Designing a minibinder for an Acinetobacter Rep protein

The target is an initiator Rep protein domain-containing protein from Acinetobacter, possibly a single domain of it. Its site consists mostly of strands, with aromatic and acidic side chains and adjoining loops.

Target: MKLKRKLEIDLKDFILNGKFDFVELGQTIECLKNELSKPDDHLTIDCYTELWRLGTIELHFFEKQLCAIFCDEFRQLKKSKTLKVEPWVIQNFKKLSLDKFLKILNKQRADYSIKFNQQLNNVIVKINKSQVVLYFEPELGSKNPEKQNPNHFLIKAFGLSNMY

Starting binder, 81 residues: MSFEISLEELKKIAKEYIDELKEKGTLPSNPEELAEAIVAYLMKNYPEFVKEMMEQLRKEFGKPSRIYGLLFLVYYILLQL

Predicted starting complex, target first:
């Protein structure tokens, strides 16, 4: 009998190298059910799409295959029965601006691309090696969010997907 | 409105907008760009629908991002079209 186990995630290794413990995009729901403890929650969107939640990390399945690993809530990232997280710069209540994050990436000698999305008023950073994407938005409650310097945008989400 | 009905409405609106972009010759070839354009279109023209969809998503998963959850739903709809 194989023991089901808790995921152990190093966010630095995930963001920089794409490692999410033993979990890989393209794995089937059946494979992951055999290896993982029961997720904290799940949502069946329709006959094509199912979502699992482990802490505040989401696993997205399309046609029963893992297609995305996503997170946009950091306050409880480390508080999960199903997930053990080693934070890097993604910490509860810590504001991380784009310019600060880019300095960290440069120190790591990471190769990345940046896109300003004028339609959604966010900045998208993509780590070339891992293909992990990070999203930065204007600070909530600013008087002129559309005029805020993008270097001061704050991290709001990150993830990895094979659908783009 | 139930989540299932909201998903069908989202598909309808997305399909109609895609047809409009095709007719104008402005359909993005990049799937990421198309999904972002659809979300921006929804936020501009259907703000109450967007608000309801994002609230439904928030209730299902506690505190997921409102816009990024909608963006993923649009991506999954594009894969079905």
């Amino acid at each position: 009998m194989k023991l089901k186990r808790k995921l152990e995630i190093d966010l630095k290794d995930f963001i920089l190298n794409g490692k999410f413990d033993f979990v890989e995009l393209g794995q089937t729901i059946e494979c992951l059910k055999n290896e993982l403890s029961k997720p904290d929650d799940h949502l069946t969107i329709d006959c094509y799409t199912e979502l699992w939640r482990l802490g505040t990390i989401e696993l997205h399945f399309f046609e029963k295959q893992l297609c995305a690993i996503f997170c946009d809530e950091f306050r409880q990232l480390k508080k999960s029965k199903t997930l053990k997280v080693e934070p890097w710069v993604i910490q509860n209540f810590k504001k991380l601006s784009l310019d600060k994050f880019l300095k960290i990436l440069n120190k790591q000698r990471a190769d990345y691309s940046i896109k300003f999305n004028q339609q959604l008023n966010n900045v998208i950073v993509k780590i070339n090696k891992s293909q992990v994407v990070l999203y930065f938005e204007p600070e909530l409650g600013s008087k002129n969010p559309e005029k805020q310097n993008p270097n001061h945008f704050l991290i709001k989400a990150f993830g990895l997907s094979n659908m783009y | 409105m139930s989540f299932e009905i909201s998903l069908e409405e989202l598909k309808k609106i997305a399909k109609e907008y895609i047809d409009e972009l095709k007719e104008k010759g402005t359909l993005p070839s990049n799937p990421e760009e198309l999904a972002e354009a659809i979300v921006a279109y929804l936020m501009k023209n259907y703000p109450e629908f967007v608000k309801e969809m994002m609230e439904q998503l928030r209730k299902e998963f506690g505190k997921p991002s409102r816009i990024y959850g909608l963006l993923f739903l649009v991506y999954y709809i594009l894969l079905q079209l």

The complexes are models, and every binding outcome is predicted from them rather than measured. Each mutant makes replacements in the binder that is the running best, initially the starting design.

1. Does Lys11→Asn + Ala37→Glu + Leu79→Lys improve predicted binding, or is it a liability? Leu79, on helix 4, rests against target Phe62 and Met163; the other two make only marginal contact. Result: It's a large liability. Glu37 hydrogen-bonds to target Gln119, but Lys79 loses target Met163. A charge may suit this hydrophobic patch poorly.

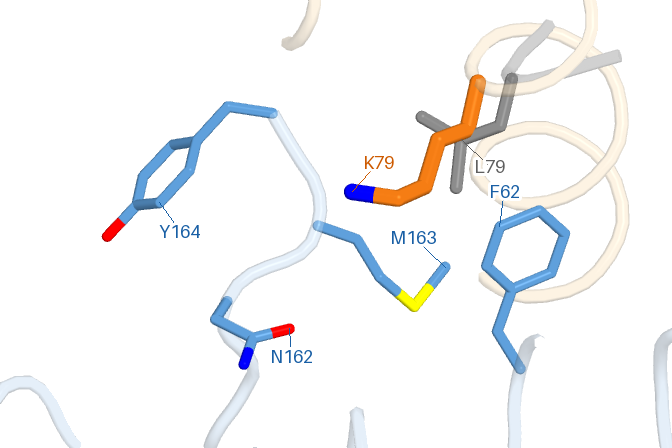
Leu79→Lys, with the old side chain gray, the new one orange, and target residues including Phe62 and Met163 blue. The close-ups each come from a single predicted structure, whose polar contacts are dashed; the text counts only contacts that most of the models share.

2. Is Lys11→Arg + Tyr75→Trp + Tyr76→Phe predicted to bind more strongly than the running best? Lys11 grazes target Asp46. On helix 4, Tyr75 touches target Tyr164, and Tyr76 hydrogen-bonds to target His60. Result: No, weaker. Arg11 and Trp75 keep their partners, while Phe76 loses the hydrogen bond and a contact with target Met163. Position 76 may need a polar group.

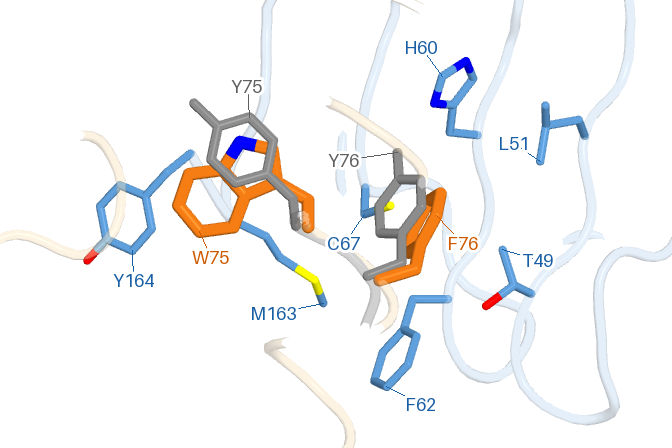
Tyr75→Trp + Tyr76→Phe near target Thr49, His60, Phe62 and Tyr164.

3. Does Ala37→His + Glu60→Leu + Gln80→Ala raise, lower or preserve modelled binding? Ala37 and Glu60 skim the target, while Gln80 hydrogen-bonds to its Asp46 and touches its Tyr48 and Phe62. Result: It roughly preserves it. Ala80 retains only target Tyr48. His37 and Leu60 settle against target Gln119 and Leu43 respectively, perhaps compensating.

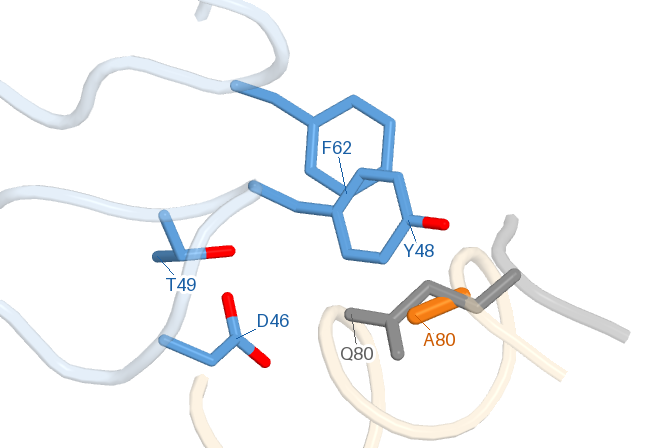
Gln80→Ala near target Asp46, Tyr48 and Phe62.

4. Is Glu32→Lys + Lys63→His + Tyr68→Lys a predicted improvement or a liability? Glu32 touches target Tyr164, and Lys63 brushes target Asp72. Tyr68, on helix 4, lies against target Phe70, Tyr135 and Ala157 and hydrogen-bonds to target Asn122 and Glu137. Result: It's a large liability. The binder cannot be placed reliably, so no new contacts can be read. Losing Tyr68's ring and hydroxyl is a plausible cause.

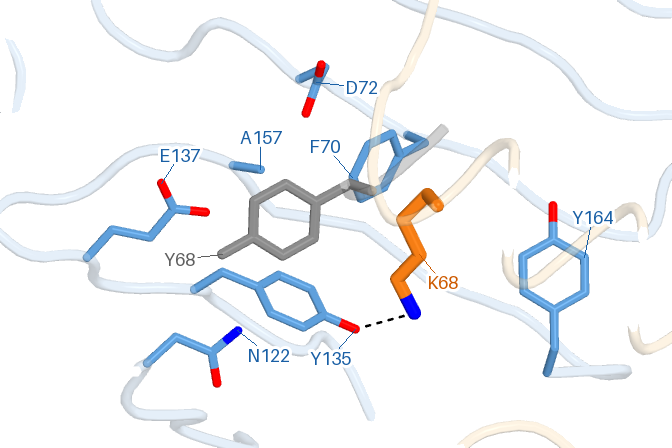
Tyr68→Lys with target Phe70, Asn122, Tyr135 and Glu137.

5. Is Arg66→Thr + Phe72→Tyr a stronger predicted binder than the running best? Arg66, in a loop, has no lasting target partner; Phe72, on helix 4, meets target His60, Phe70 and Tyr164. Result: Yes, stronger, and it becomes the running best. Thr66 forms hydrogen bonds with target Asp72, one involving backbone. Tyr72 keeps the ring contacts, reaches target Ala68 and hydrogen-bonds to target Tyr135. Either new hydroxyl could contribute.

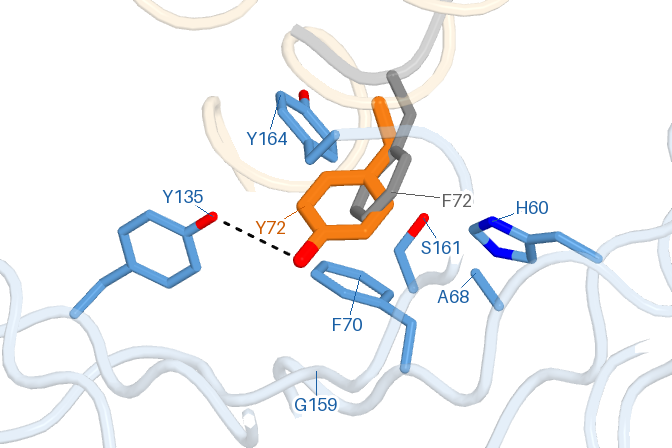
Phe72→Tyr among target His60, Ala68, Phe70 and Tyr135.

6. Does Phe61→Met + Tyr68→Ser raise, lower or preserve predicted binding? Phe61, on helix 3, covers a broad patch including target Leu43, Leu51, Trp52 and Glu58; Tyr68 bonds to target Asn122 and Glu137. Result: It lowers it greatly. Met61 covers less surface, and Ser68 loses both hydrogen bonds. Serine is probably too short to put its hydroxyl where tyrosine does.

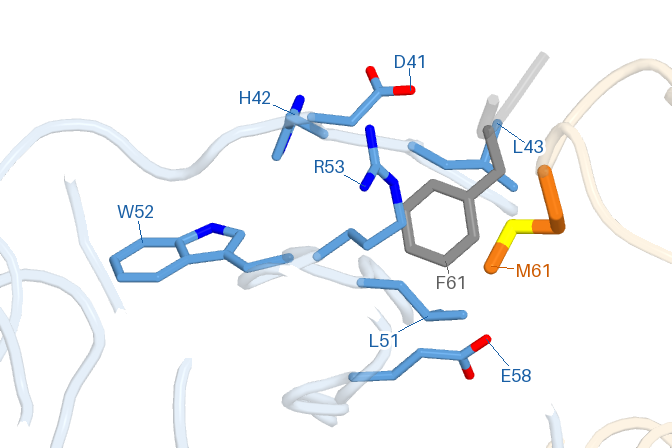
Phe61→Met near target Leu43, Leu51, Trp52 and Glu58.

7. Does Glu32→Asp + Ala40→Leu + Tyr68→Ile improve modelled binding, or is it a liability? On helix 2, Glu32 meets target Tyr164 and Ala40 meets target Gln119; Tyr68 lies across target Phe70 and Tyr135. Result: It's a large liability. Asp32 keeps its partner and Leu40 adds target Leu120. Ile68 preserves tyrosine's packing contacts but not its hydrogen bonds, suggesting that hydrophobic bulk alone is insufficient here.

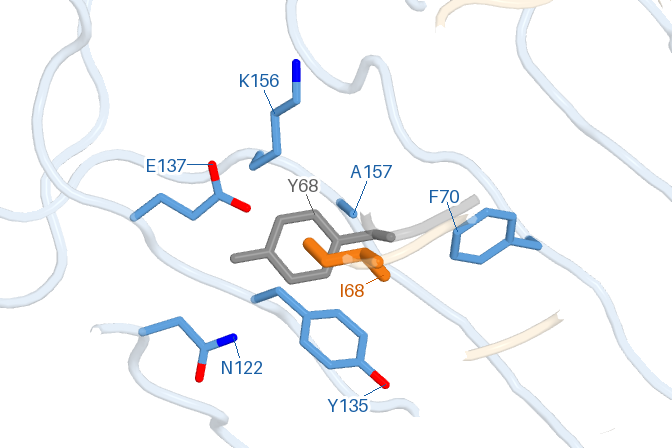
Tyr68→Ile among target Phe70, Asn122, Tyr135 and Glu137.

8. Is Ala40→Arg + Gly69→Asp expected to bind more strongly than the running best? Ala40 touches target Gln119, and Gly69, on helix 4, grazes target Phe70 and Asp72. Result: No, weaker. Arg40 hydrogen-bonds to the backbone of target Gln119, while Asp69 approaches the like-charged target Glu58 and Asp72. Binder Lys11 and Glu36 lose salt bridges, and Thr66 loses its backbone hydrogen bond. These scattered losses may matter, but neither replacement can be singled out.

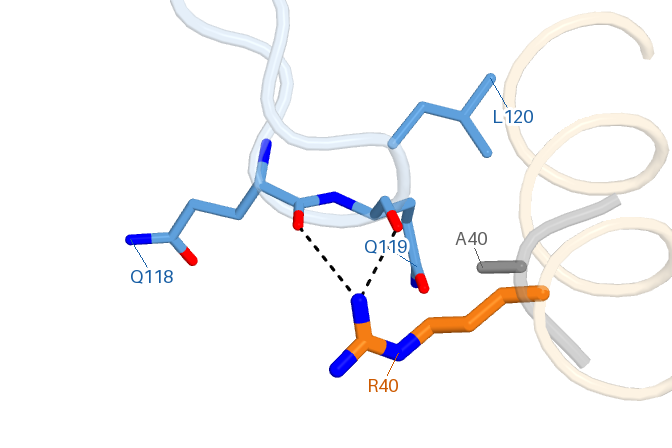
Arg40 in the Ala40→Arg replacement, beside target Gln118, Gln119 and Leu120.

9. Does Glu32→Phe + Gly62→Ser + Lys63→Arg raise, lower or preserve computed binding? Glu32 touches target Tyr164. In the loop, Gly62 hardly reaches the target, while Lys63 pairs with its Glu58 and Asp72. Result: It roughly preserves it, and the running best stands. Phe32 and Ser62 make little contact. Arg63 keeps both salt bridges, so either positive side chain seems to serve.

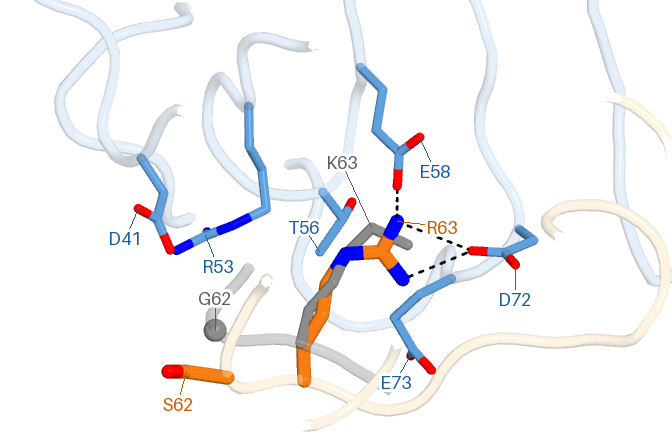
Gly62→Ser + Lys63→Arg near target Arg53, Glu58 and Asp72.

10. Does Glu60→Phe + Gly69→Asp + Tyr76→His improve predicted binding, or is it a liability? Glu60 meets target Leu43, Gly69 skims target Phe70, and Tyr76 bonds to target His60. Result: It improves binding in the model and becomes the running best. Phe60 stays on target Leu43, and Asp69 contacts target Phe70, again near like charges. His76 hydrogen-bonds to both target Thr49 and His60, plausibly through its two ring nitrogens. Since Asp69 also appears in mutant 8, His76 or Phe60 is the likelier contributor.

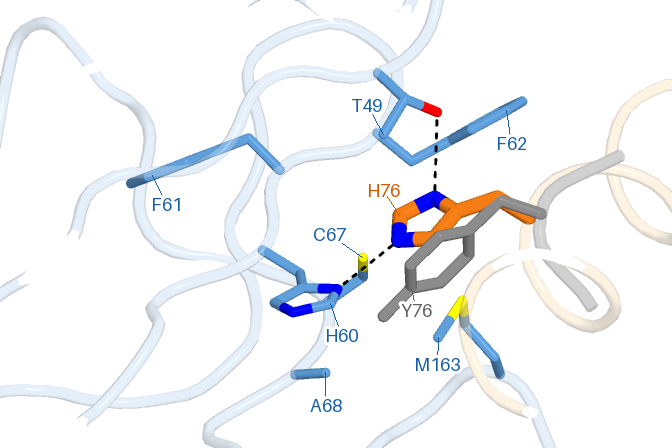
Tyr76→His near target Thr49, His60 and Met163.

11. Is Leu7→Pro + Glu32→Phe + Gln80→Asn a stronger predicted binder than the running best? Leu7 touches target Ile45, Glu32 now pairs with target Lys126, and Gln80 meets target Tyr48 and Phe62. Result: No, much weaker. Pro7 loses its contact and may disrupt helix 1, since proline lacks a backbone hydrogen-bond donor. Phe32 forfeits the salt bridge, and Asn80 bonds to target Asp46 but leaves target Phe62.

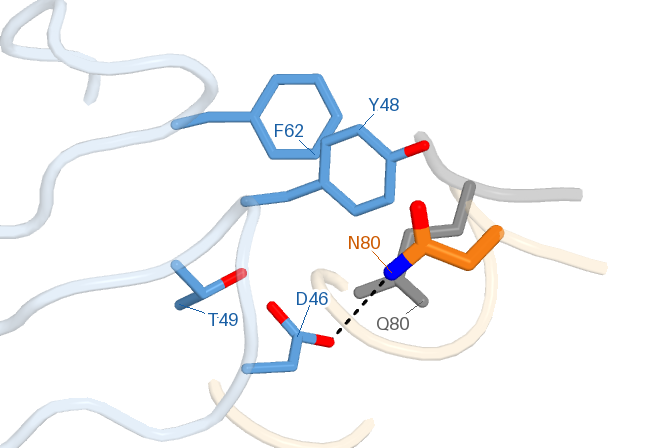
Gln80→Asn near target Asp46, Tyr48 and Phe62.

12. Does Met43→Leu + Phe61→Lys raise, lower or preserve modelled binding? Met43, on helix 2, brushes target Leu120, and Phe61 now rests only on target Leu51. Result: It roughly preserves it, and neither replacement is kept. Binder Leu43 remains peripheral, while Lys61 forms salt bridges with target Glu58 and Asp72. Charge pairing may offset the lost hydrophobic contact.

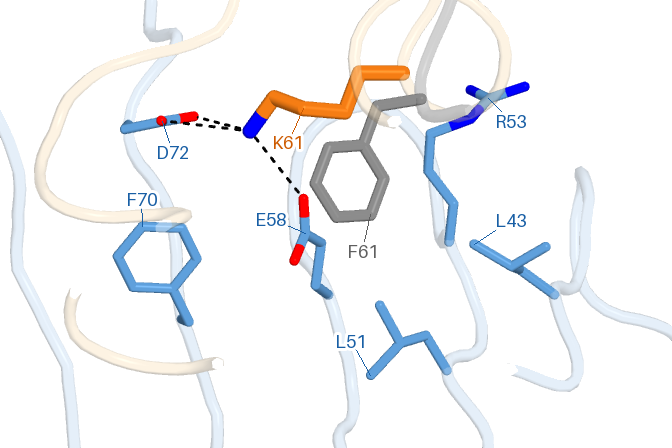
Phe61→Lys near target Leu51, Glu58 and Asp72.

13. Is Pro31→Thr + Glu32→Met a predicted improvement or a liability? On helix 2, Pro31 skims target Met163 and Tyr164, and Glu32 pairs with target Lys126. Result: It's a liability. Met32 gains a backbone hydrogen bond to target Met163 but loses the salt bridge. Binder Tyr72 and Tyr75 lose target Tyr164, and His76 loses target Met163, suggesting that this target loop fits helix 4 less well.

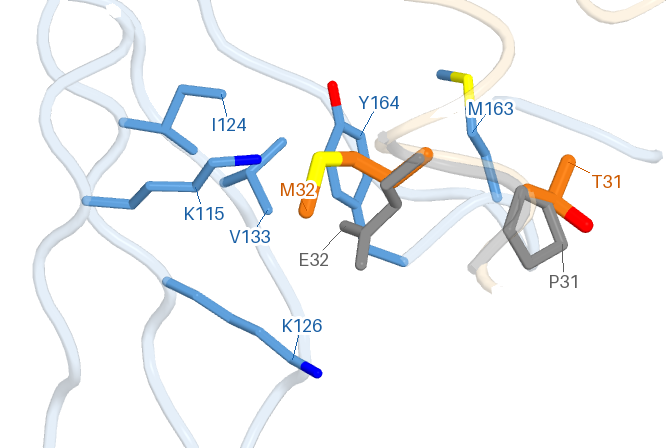
Pro31→Thr + Glu32→Met near target Lys126, Met163 and Tyr164.

14. Is Pro31→Thr + Phe60→Lys + Phe61→Lys expected to bind more strongly than the running best? Pro31 grazes target Tyr164, while Phe60 and Phe61 lie on target Leu43 and Leu51 respectively. Result: Yes, stronger, and it becomes the running best. Thr31 settles against target Tyr164, Lys60 makes only glancing contact, and Lys61 pairs with target Glu58. Added positive charge may suit this acidic region, although Thr31 and Lys61 each appear in earlier mutants that bring no gain.

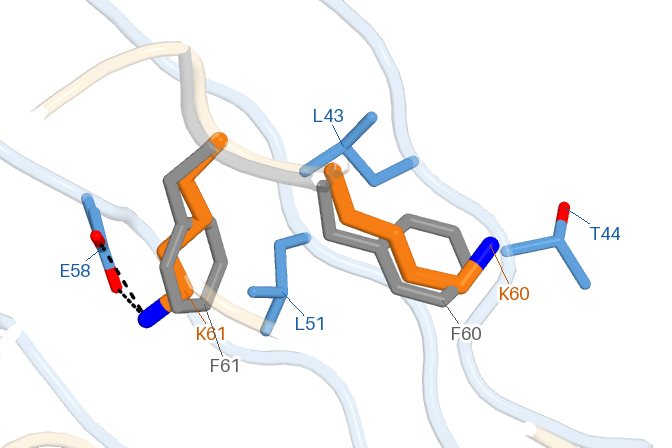
Phe60→Lys + Phe61→Lys near target Leu43, Leu51 and Glu58.

15. Does Glu33→Met + Tyr68→Arg + Leu71→Glu raise, lower or preserve predicted binding? Glu33 brushes target Lys115, Tyr68 bonds to target Asn122 and Glu137, and Leu71 touches target Tyr135. Result: It lowers it. Met33 finds no stable partner, and Glu71 scarcely reaches target Tyr135. Arg68 forms salt bridges with target Asp72 and Glu137 but loses target Asn122. The new charge pairs apparently do not repay these losses.

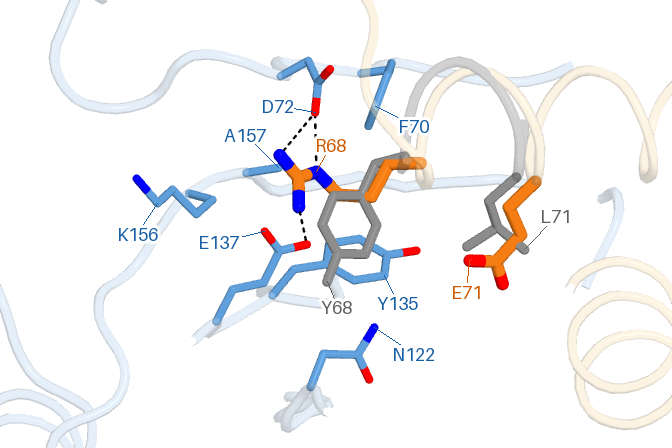
Tyr68→Arg + Leu71→Glu near target Asp72, Asn122, Tyr135 and Glu137.

The overall best is mutant 14, predicted to bind far better than the start. It accumulates mutants 5, 10 and 14, giving Pro31→Thr + Glu60→Lys + Phe61→Lys + Arg66→Thr + Gly69→Asp + Phe72→Tyr + Tyr76→His.

Final binder: MSFEISLEELKKIAKEYIDELKEKGTLPSNTEELAEAIVAYLMKNYPEFVKEMMEQLRKKKGKPSTIYDLLYLVYHILLQL

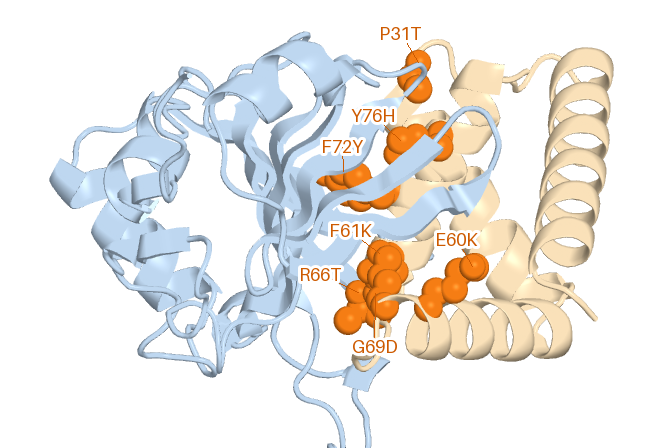
The final complex, with the target pale blue, the binder pale orange, and side chains that differ from the start as orange spheres.

The predictions favor a binder whose helix 4 presents rings that also hydrogen-bond: Tyr68 to target Asn122 and Glu137, Tyr72 to target Tyr135 and Tyr164, and His76 to target Thr49 and His60. They favor Thr66 and positive side chains at binder positions 61 and 63 facing target Glu58 and Asp72, with binder Glu32 and Glu36 opposite target Lys126 and Lys115. Leucines at binder positions 7, 71 and 79 supply hydrophobic contact.

The predictions argue against replacing Tyr68, removing hydrogen bonding at position 76, charging position 71 or 79, or putting proline at position 7. Because every mutant combines replacements, each of these preferences remains an inference.